User: The target is a DUF4440 domain-containing protein from Microbacteriaceae: MWDDDADRYAVVVAAEIALLSSEVRTDADRVQALLAPDFAEIGASGRRWLRTETVVELSNEDSRAVPETADWLFNELSPGIVLVNYRLIAEGRESRRSSIWQLSDSGPVLRFHQGTVIPG

The starting nanobody is: QVQLVESGGSLVQPGGSLRLSCAASGRTSSLDAIGWFRQAPGKEREFVAAIYLTANYMNYADSAKGRFTLSRDNTKNTVYLQMNSLKPDDTAVYYCAASLPIANVRRPELYDYWGQGTQVTVSS

A model of the two together, with the target as the first chain:
Amino acid sequence: MWDDDADRYAVVVAAEIALLSSEVRTDADRVQALLAPDFAEIGASGRRWLRTETVVELSNEDSRAVPETADWLFNELSPGIVLVNYRLIAEGRESRRSSIWQLSDSGPVLRFHQGTVIPG
Amino acid sequence: QVQLVESGGSLVQPGGSLRLSCAASGRTSSLDAIGWFRQAPGKEREFVAAIYLTANYMNYADSAKGRFTLSRDNTKNTVYLQMNSLKPDDTAVYYCAASLPIANVRRPELYDYWGQGTQVTVSS
């Protein structure tokens, strides 16, 4: 069941926001700490990116402000496995994001991410 | 390697306000979260509020929502808990806690460092 209680899922929200920040994105050790060993993502072009490719790509980014987020929804598919939807707004461009997080006592790790551009 | 010092606890009347401070010193750059907990006589330590430092994302217990507000200074070494509309049930020793990477800010057993506490008493 979909849930919009961001307080219940604060650890997931905080982890997503951390990965949106340039402070984390340009620090390979911190990115790696938030990514599952078999992490993959699909970019807007449809290209699939593996964990190592994502870490390298992020390390070369220019600094930017943390993008605005809205419309957070959560669906705990099984204990400790959370599907997240939210809308990302940056420089007048919007996308809808889907992430799958694995939660454990050692913290959250991102298993999968996909962004879809919302036509303006 | 991290020391936490709380301050600001005192005696106030119902409906009053207090601002608690938690000053962190030492190797603070590795901290992931700072939280506030409280313990009343005869009760277990309970979560009040916490902040995920990198995300600047706050999480509040139901009992604190709408009355308590977290904030931090520009150095990110001091966290404040502004407590408004205080009730006798808020009487407790308030503890500041800090953690390296943390899975759940509401679980006191996951915090690595603890202050000694500051007494808040709400009484007419």

What is the site like?

Model: It is largely a helical, nonpolar patch of the target, including Ala10, Val11, Val13, Ala14, Ala15, Ile17, Ala18, Val24 and Leu34, with Pro108 on a strand and charges from Asp7, Glu23, Arg30 and Asp105. The nanobody meets it mainly through CDR2, and numbering is sequential along each chain. All structures and outcomes here are computed, inferred from predicted interfaces rather than measured.

User: The first round is Y57A/I102L. The binder's Tyr57 rests on the target's Ala10, Val13 and Ala14, while its Ile102 grazes Val11 and Pro108. What happens?

Model: Predicted affinity falls sharply, and no reliable pose emerges. Alanine may leave the helix uncovered, though Leu102 could also contribute.

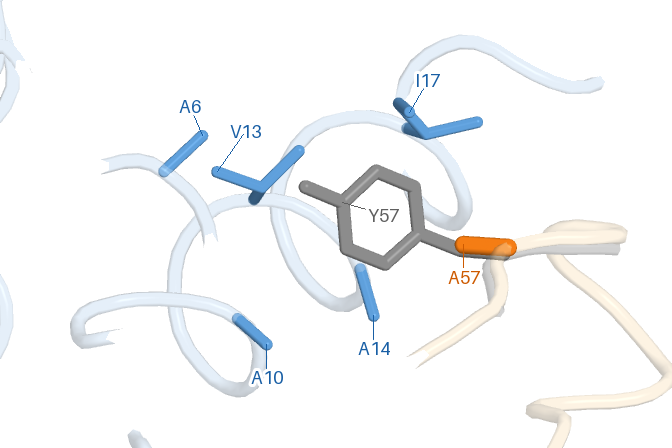
Y57A overlaid on the earlier pose near Ala10, Val13 and Ala14, with the old side chain gray, the new one orange and target residues blue. Dashes in these pictures mark polar contacts in a single prediction; a bond that most other predictions lack is treated as absent in the text.

User: What about A55M/A103H/R106H? The binder's Ala55 sits against Ala14 and Ile17, its Ala103 meets Asp105, and its Arg106 brushes Asp7.

Model: This is a far poorer predicted binder, with no dependable placement. Enlarging two contacting alanines could crowd the interface.

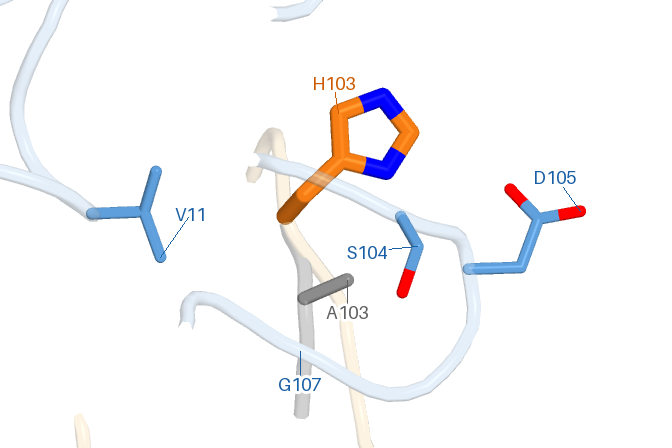
A103H near the target's Val11 and Asp105.

User: In T54Y/I102V/A103F, the binder's Thr54 changes too. It touches Ala18 and hydrogen-bonds to Arg30.

Model: Predicted binding is much weaker, and the pose is uncertain. Two new aromatic rings may need more room than the site offers.

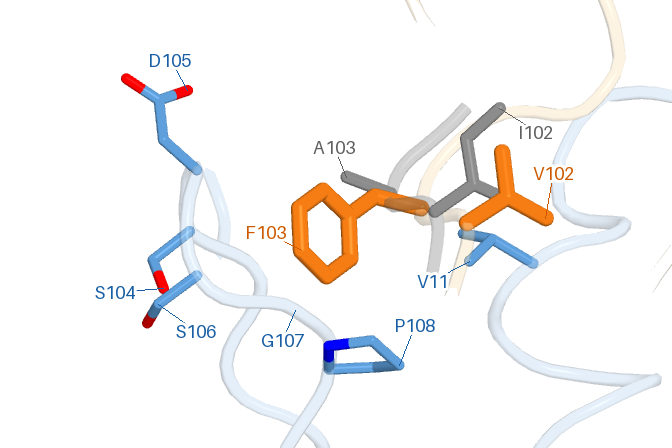
A103F and I102V near the target's Val11, Asp105 and Pro108.

User: And Y52R/T54V? Besides Thr54, this replaces the binder's Tyr52, which lies over Ala10, Val11 and Ala14.

Model: Predicted affinity drops steeply, leaving no trustworthy pose. Arginine's charge plausibly suits that nonpolar patch badly, but the replacements aren't separated.

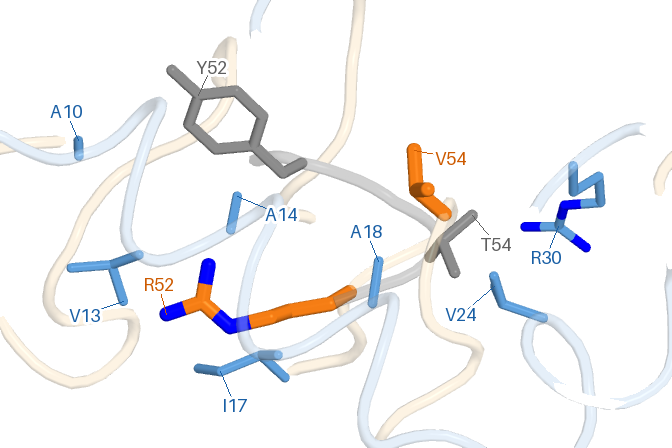
T54V and Y52R near the target's Ala10, Ala14, Ala18 and Arg30.

User: T54A/R107P alters Thr54 again, plus the binder's Arg107, which lightly touches Asp105.

Model: It is a much poorer predicted binder, without a settled pose. Alanine offers Ala18 less surface, while proline removes a charge and may distort CDR3.

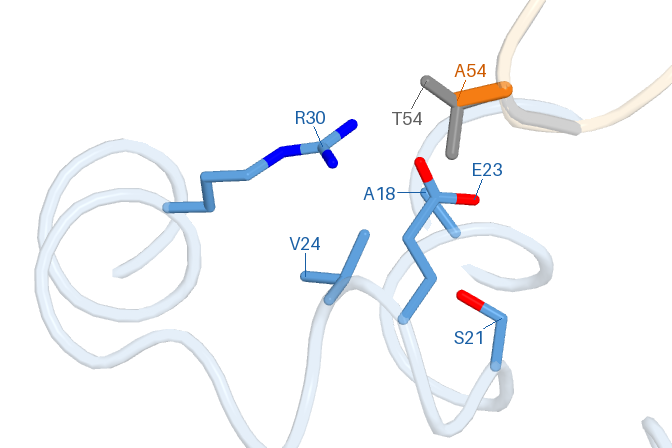
T54A overlaid on the earlier pose near the target's Ala18, Val24 and Arg30.

User: How does A55T/N59K fare? Alongside Ala55, it changes the binder's Asn59, which touches Ala10 and hydrogen-bonds to Asp7's backbone.

Model: Predicted binding weakens greatly, and the nanobody cannot be placed with confidence. Branched threonine may crowd the helix, or lysine may fit poorly beside Ala10.

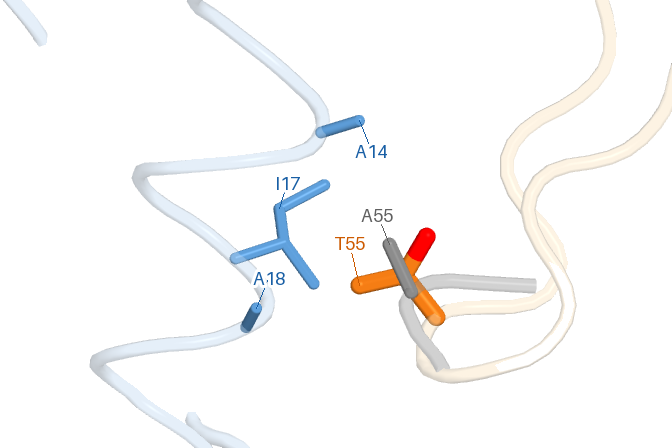
A55T overlaid on the earlier pose near the target's Ala14 and Ile17.

User: What does Y52M do to the ring's contact with Ala10, Val11 and Ala14?

Model: Predicted affinity falls. Met52 touches the same three residues, so the contacts don't explain it. Perhaps a rigid ring covers them better than a flexible chain.

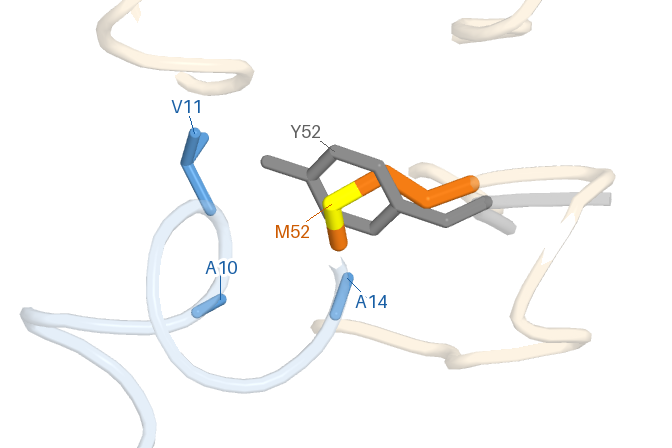
Y52M near the target's Ala10, Val11 and Ala14.

User: Y52L/T54N/A55M changes three binder residues facing the helix from Ala10 to Ala18.

Model: Predicted binding is far weaker, with no convincing pose. Losing the ring and enlarging Ala55 are both suspects, but neither is isolated here.

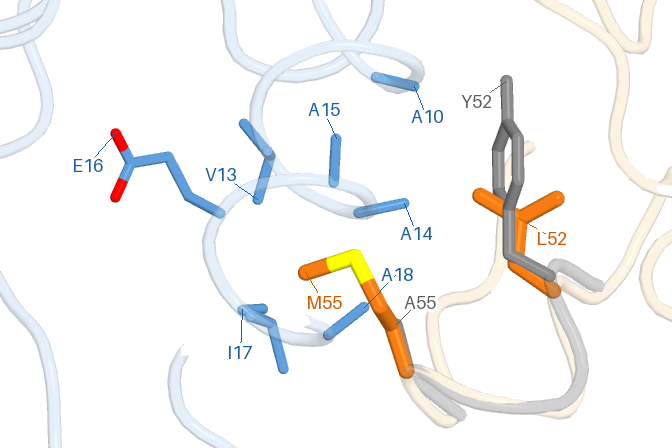
A55M and Y52L overlaid on the earlier pose near the target's Ala10, Ala14 and Ile17.

User: And Y57W, where the binder's tyrosine covers Ala10, Val13 and Ala14?

Model: That alone makes a far poorer predicted binder, whose pose is unresolved. Tryptophan's double ring is probably too bulky here.

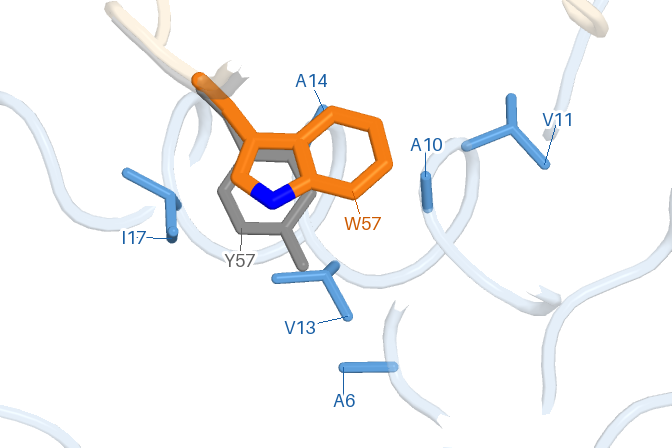
Y57W overlaid on the earlier pose near the target's Ala10, Val13 and Ala14.

User: What comes of A55D, at the binder's contact with Ala14 and Ile17?

Model: Predicted affinity plunges, and no reliable pose remains. Aspartate likely presses both bulk and an unpaired charge against nonpolar side chains.

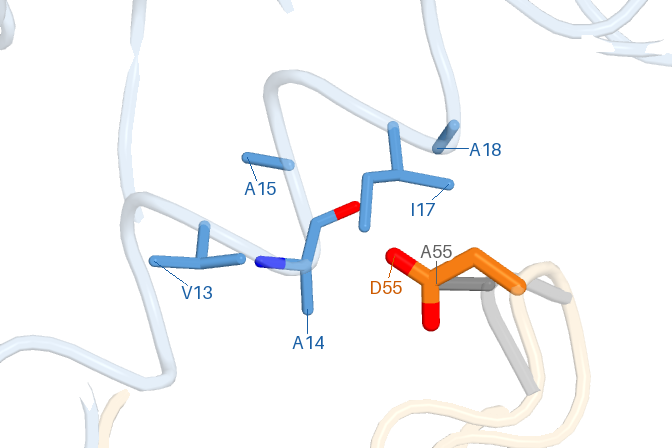
A55D overlaid on the earlier pose near the target's Ala14 and Ile17.

User: Y52W/Y57R replaces both binder tyrosines that share Ala10 and Ala14.

Model: Predicted binding is much weaker, again without a dependable pose. Bulk at 52 or charge at 57 could be responsible. The starting design remains the incumbent.

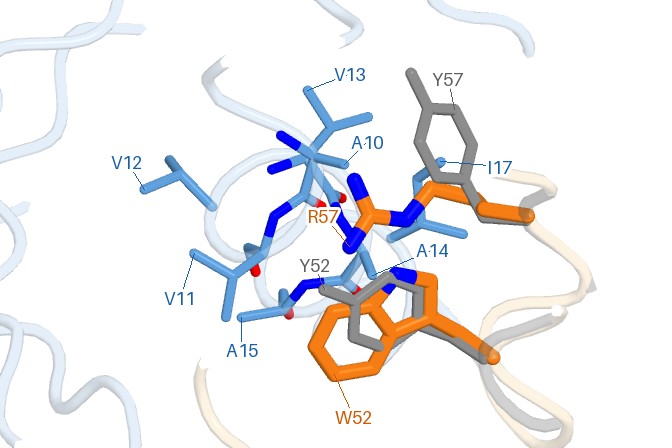
Y57R and Y52W overlaid on the earlier pose near the target's Ala10, Val13 and Ala14.

User: What about S29N/N59Q? The binder's Ser29, in CDR1, has no consistent target contact, while Asn59 meets Ala10 and Asp7's backbone.

Model: Predicted affinity rises, and this becomes the incumbent. Gln59 keeps the Ala10 contact but loses the backbone hydrogen bond, and Asn29 makes no lasting contact. The contacts don't explain the gain, and neither replacement can take sole credit.

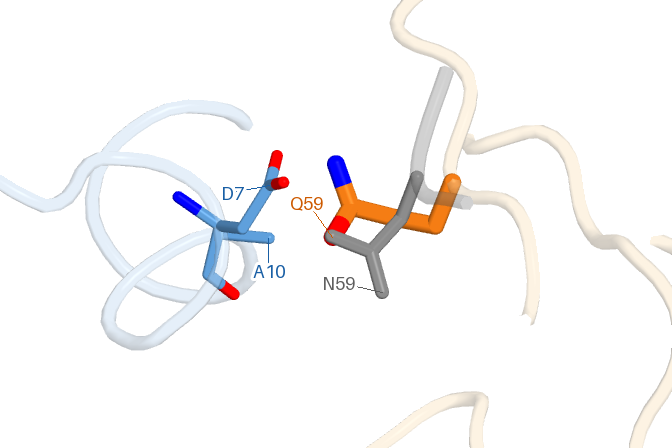
N59Q near the target's Asp7 and Ala10.

User: In this incumbent, the binder's Tyr57 touches Ala10 and Val13. What does Y57M do?

Model: It gives a better predicted binder and is carried forward. Met57 covers Ala10, Val13 and Ala14, and the binder's Ile102 now nestles against Ala15, Leu34 and Pro108. The binder loses Thr54's hydrogen bond to Arg30, Lys65's salt bridge with Asp7 and Ala103's contact with Asp105. A slimmer side chain may let the nanobody settle into nonpolar packing that outweighs those losses.

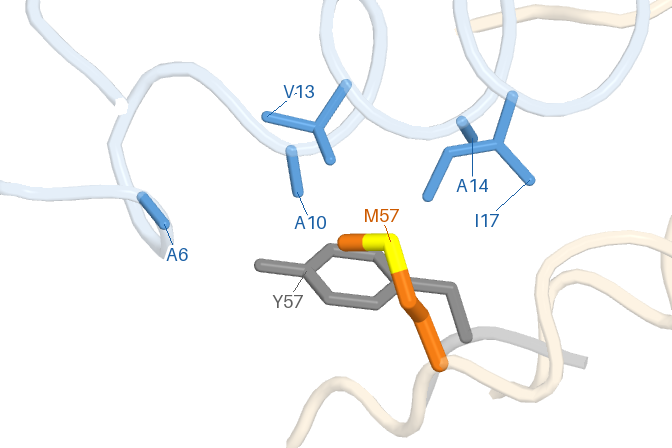
Y57M near the target's Ala10, Val13 and Ala14.

User: And R106K? The binder's Arg106 has no regular target contact at this point.

Model: Predicted binding is weaker, so the incumbent stands. Lys106 also stays clear of the target, yet Ile102 loses its packing, while Thr54 regains Arg30 and Ala103 regains Asp105. The effect seems indirect, perhaps through the shape of CDR3.

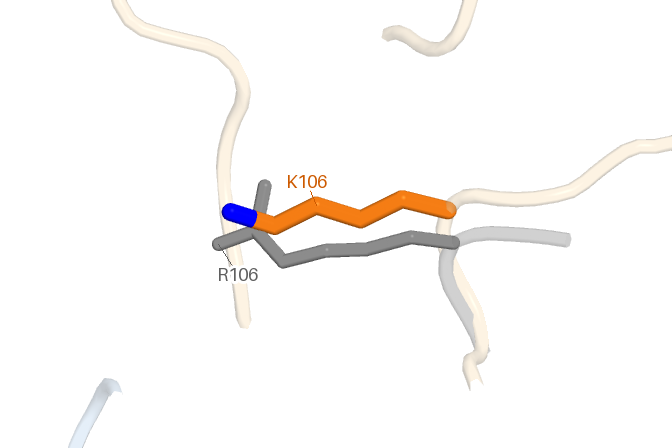
R106K, with no target residue close enough to be drawn.

User: How about L31I/T54V/M57L? The binder's Leu31 skims Arg30, Thr54 touches Ala18, and Met57 covers Ala10, Val13 and Ala14.

Model: Predicted affinity rises, making this the incumbent. Val54 reaches Val24 as well as Ala18, Leu57 keeps methionine's contacts, and Ile31 has no consistent partner. With the Arg30 hydrogen bond already gone, swapping threonine's hydroxyl for a methyl plausibly extends the nonpolar contact, though no replacement is isolated. Valine's success in this company also casts suspicion on Arg52 in Y52R/T54V, although the backgrounds differ.

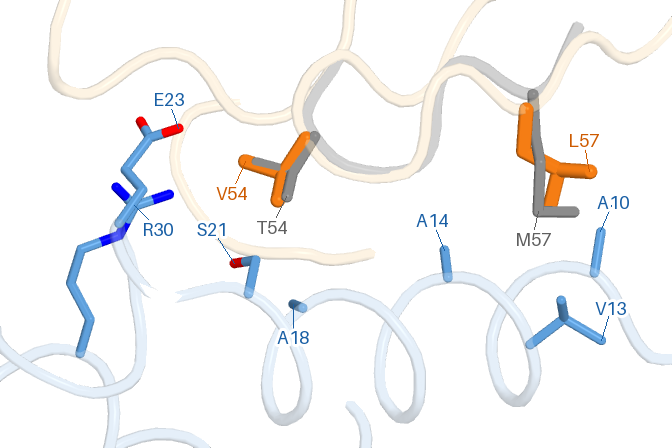
M57L and T54V near the target's Ala10, Val13, Ala14 and Ala18.

User: Which design is best overall?

Model: That incumbent, carrying S29N/L31I/T54V/Y57L/N59Q, is a far better predicted binder than the start and has a confidently modelled interface: QVQLVESGGSLVQPGGSLRLSCAASGRTNSIDAIGWFRQAPGKEREFVAAIYLVANLMQYADSAKGRFTLSRDNTKNTVYLQMNSLKPDDTAVYYCAASLPIANVRRPELYDYWGQGTQVTVSS

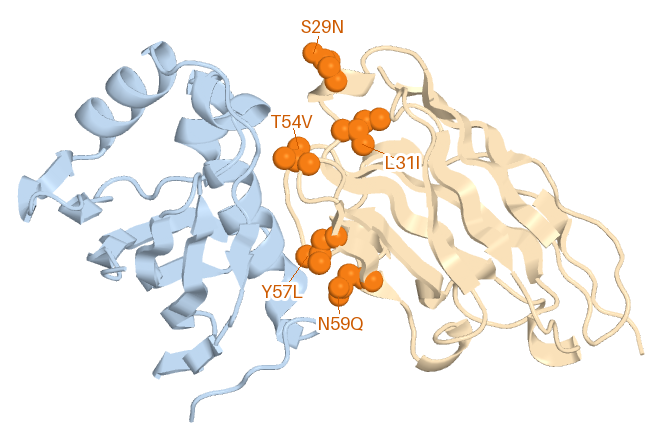
The whole final complex, with the target pale blue, the binder pale orange and side chains that differ from the start as orange spheres.

User: So what does this target want from a binder?

Model: The predictions favor closely fitted, mostly nonpolar cover for its alanine-rich helix. On the binder, that means Tyr52 over Ala10 and Ala14, valine at 54 against Ala18 and Val24, a small alanine at 55 beside Ala14 and Ile17, and leucine or methionine at 57 across Ala10, Val13 and Ala14. From CDR3, Ile102 adds packing against Ala15, Leu34 and Pro108.

Polar partners sit around this core. In the final model, the binder's Gln59 hydrogen-bonds to Asp7 and touches Ala10, while its Lys65 and Arg107 form salt bridges with Asp7 and Asp105, respectively. A hydrogen bond to Arg30 appears dispensable.

The predictions disfavor aspartate at 55, tryptophan at 57, methionine at 52 and lysine at 106. On the weaker evidence of combined replacements, they also discourage other charges against the helix, alanine at 57, and larger side chains at 55 or 103.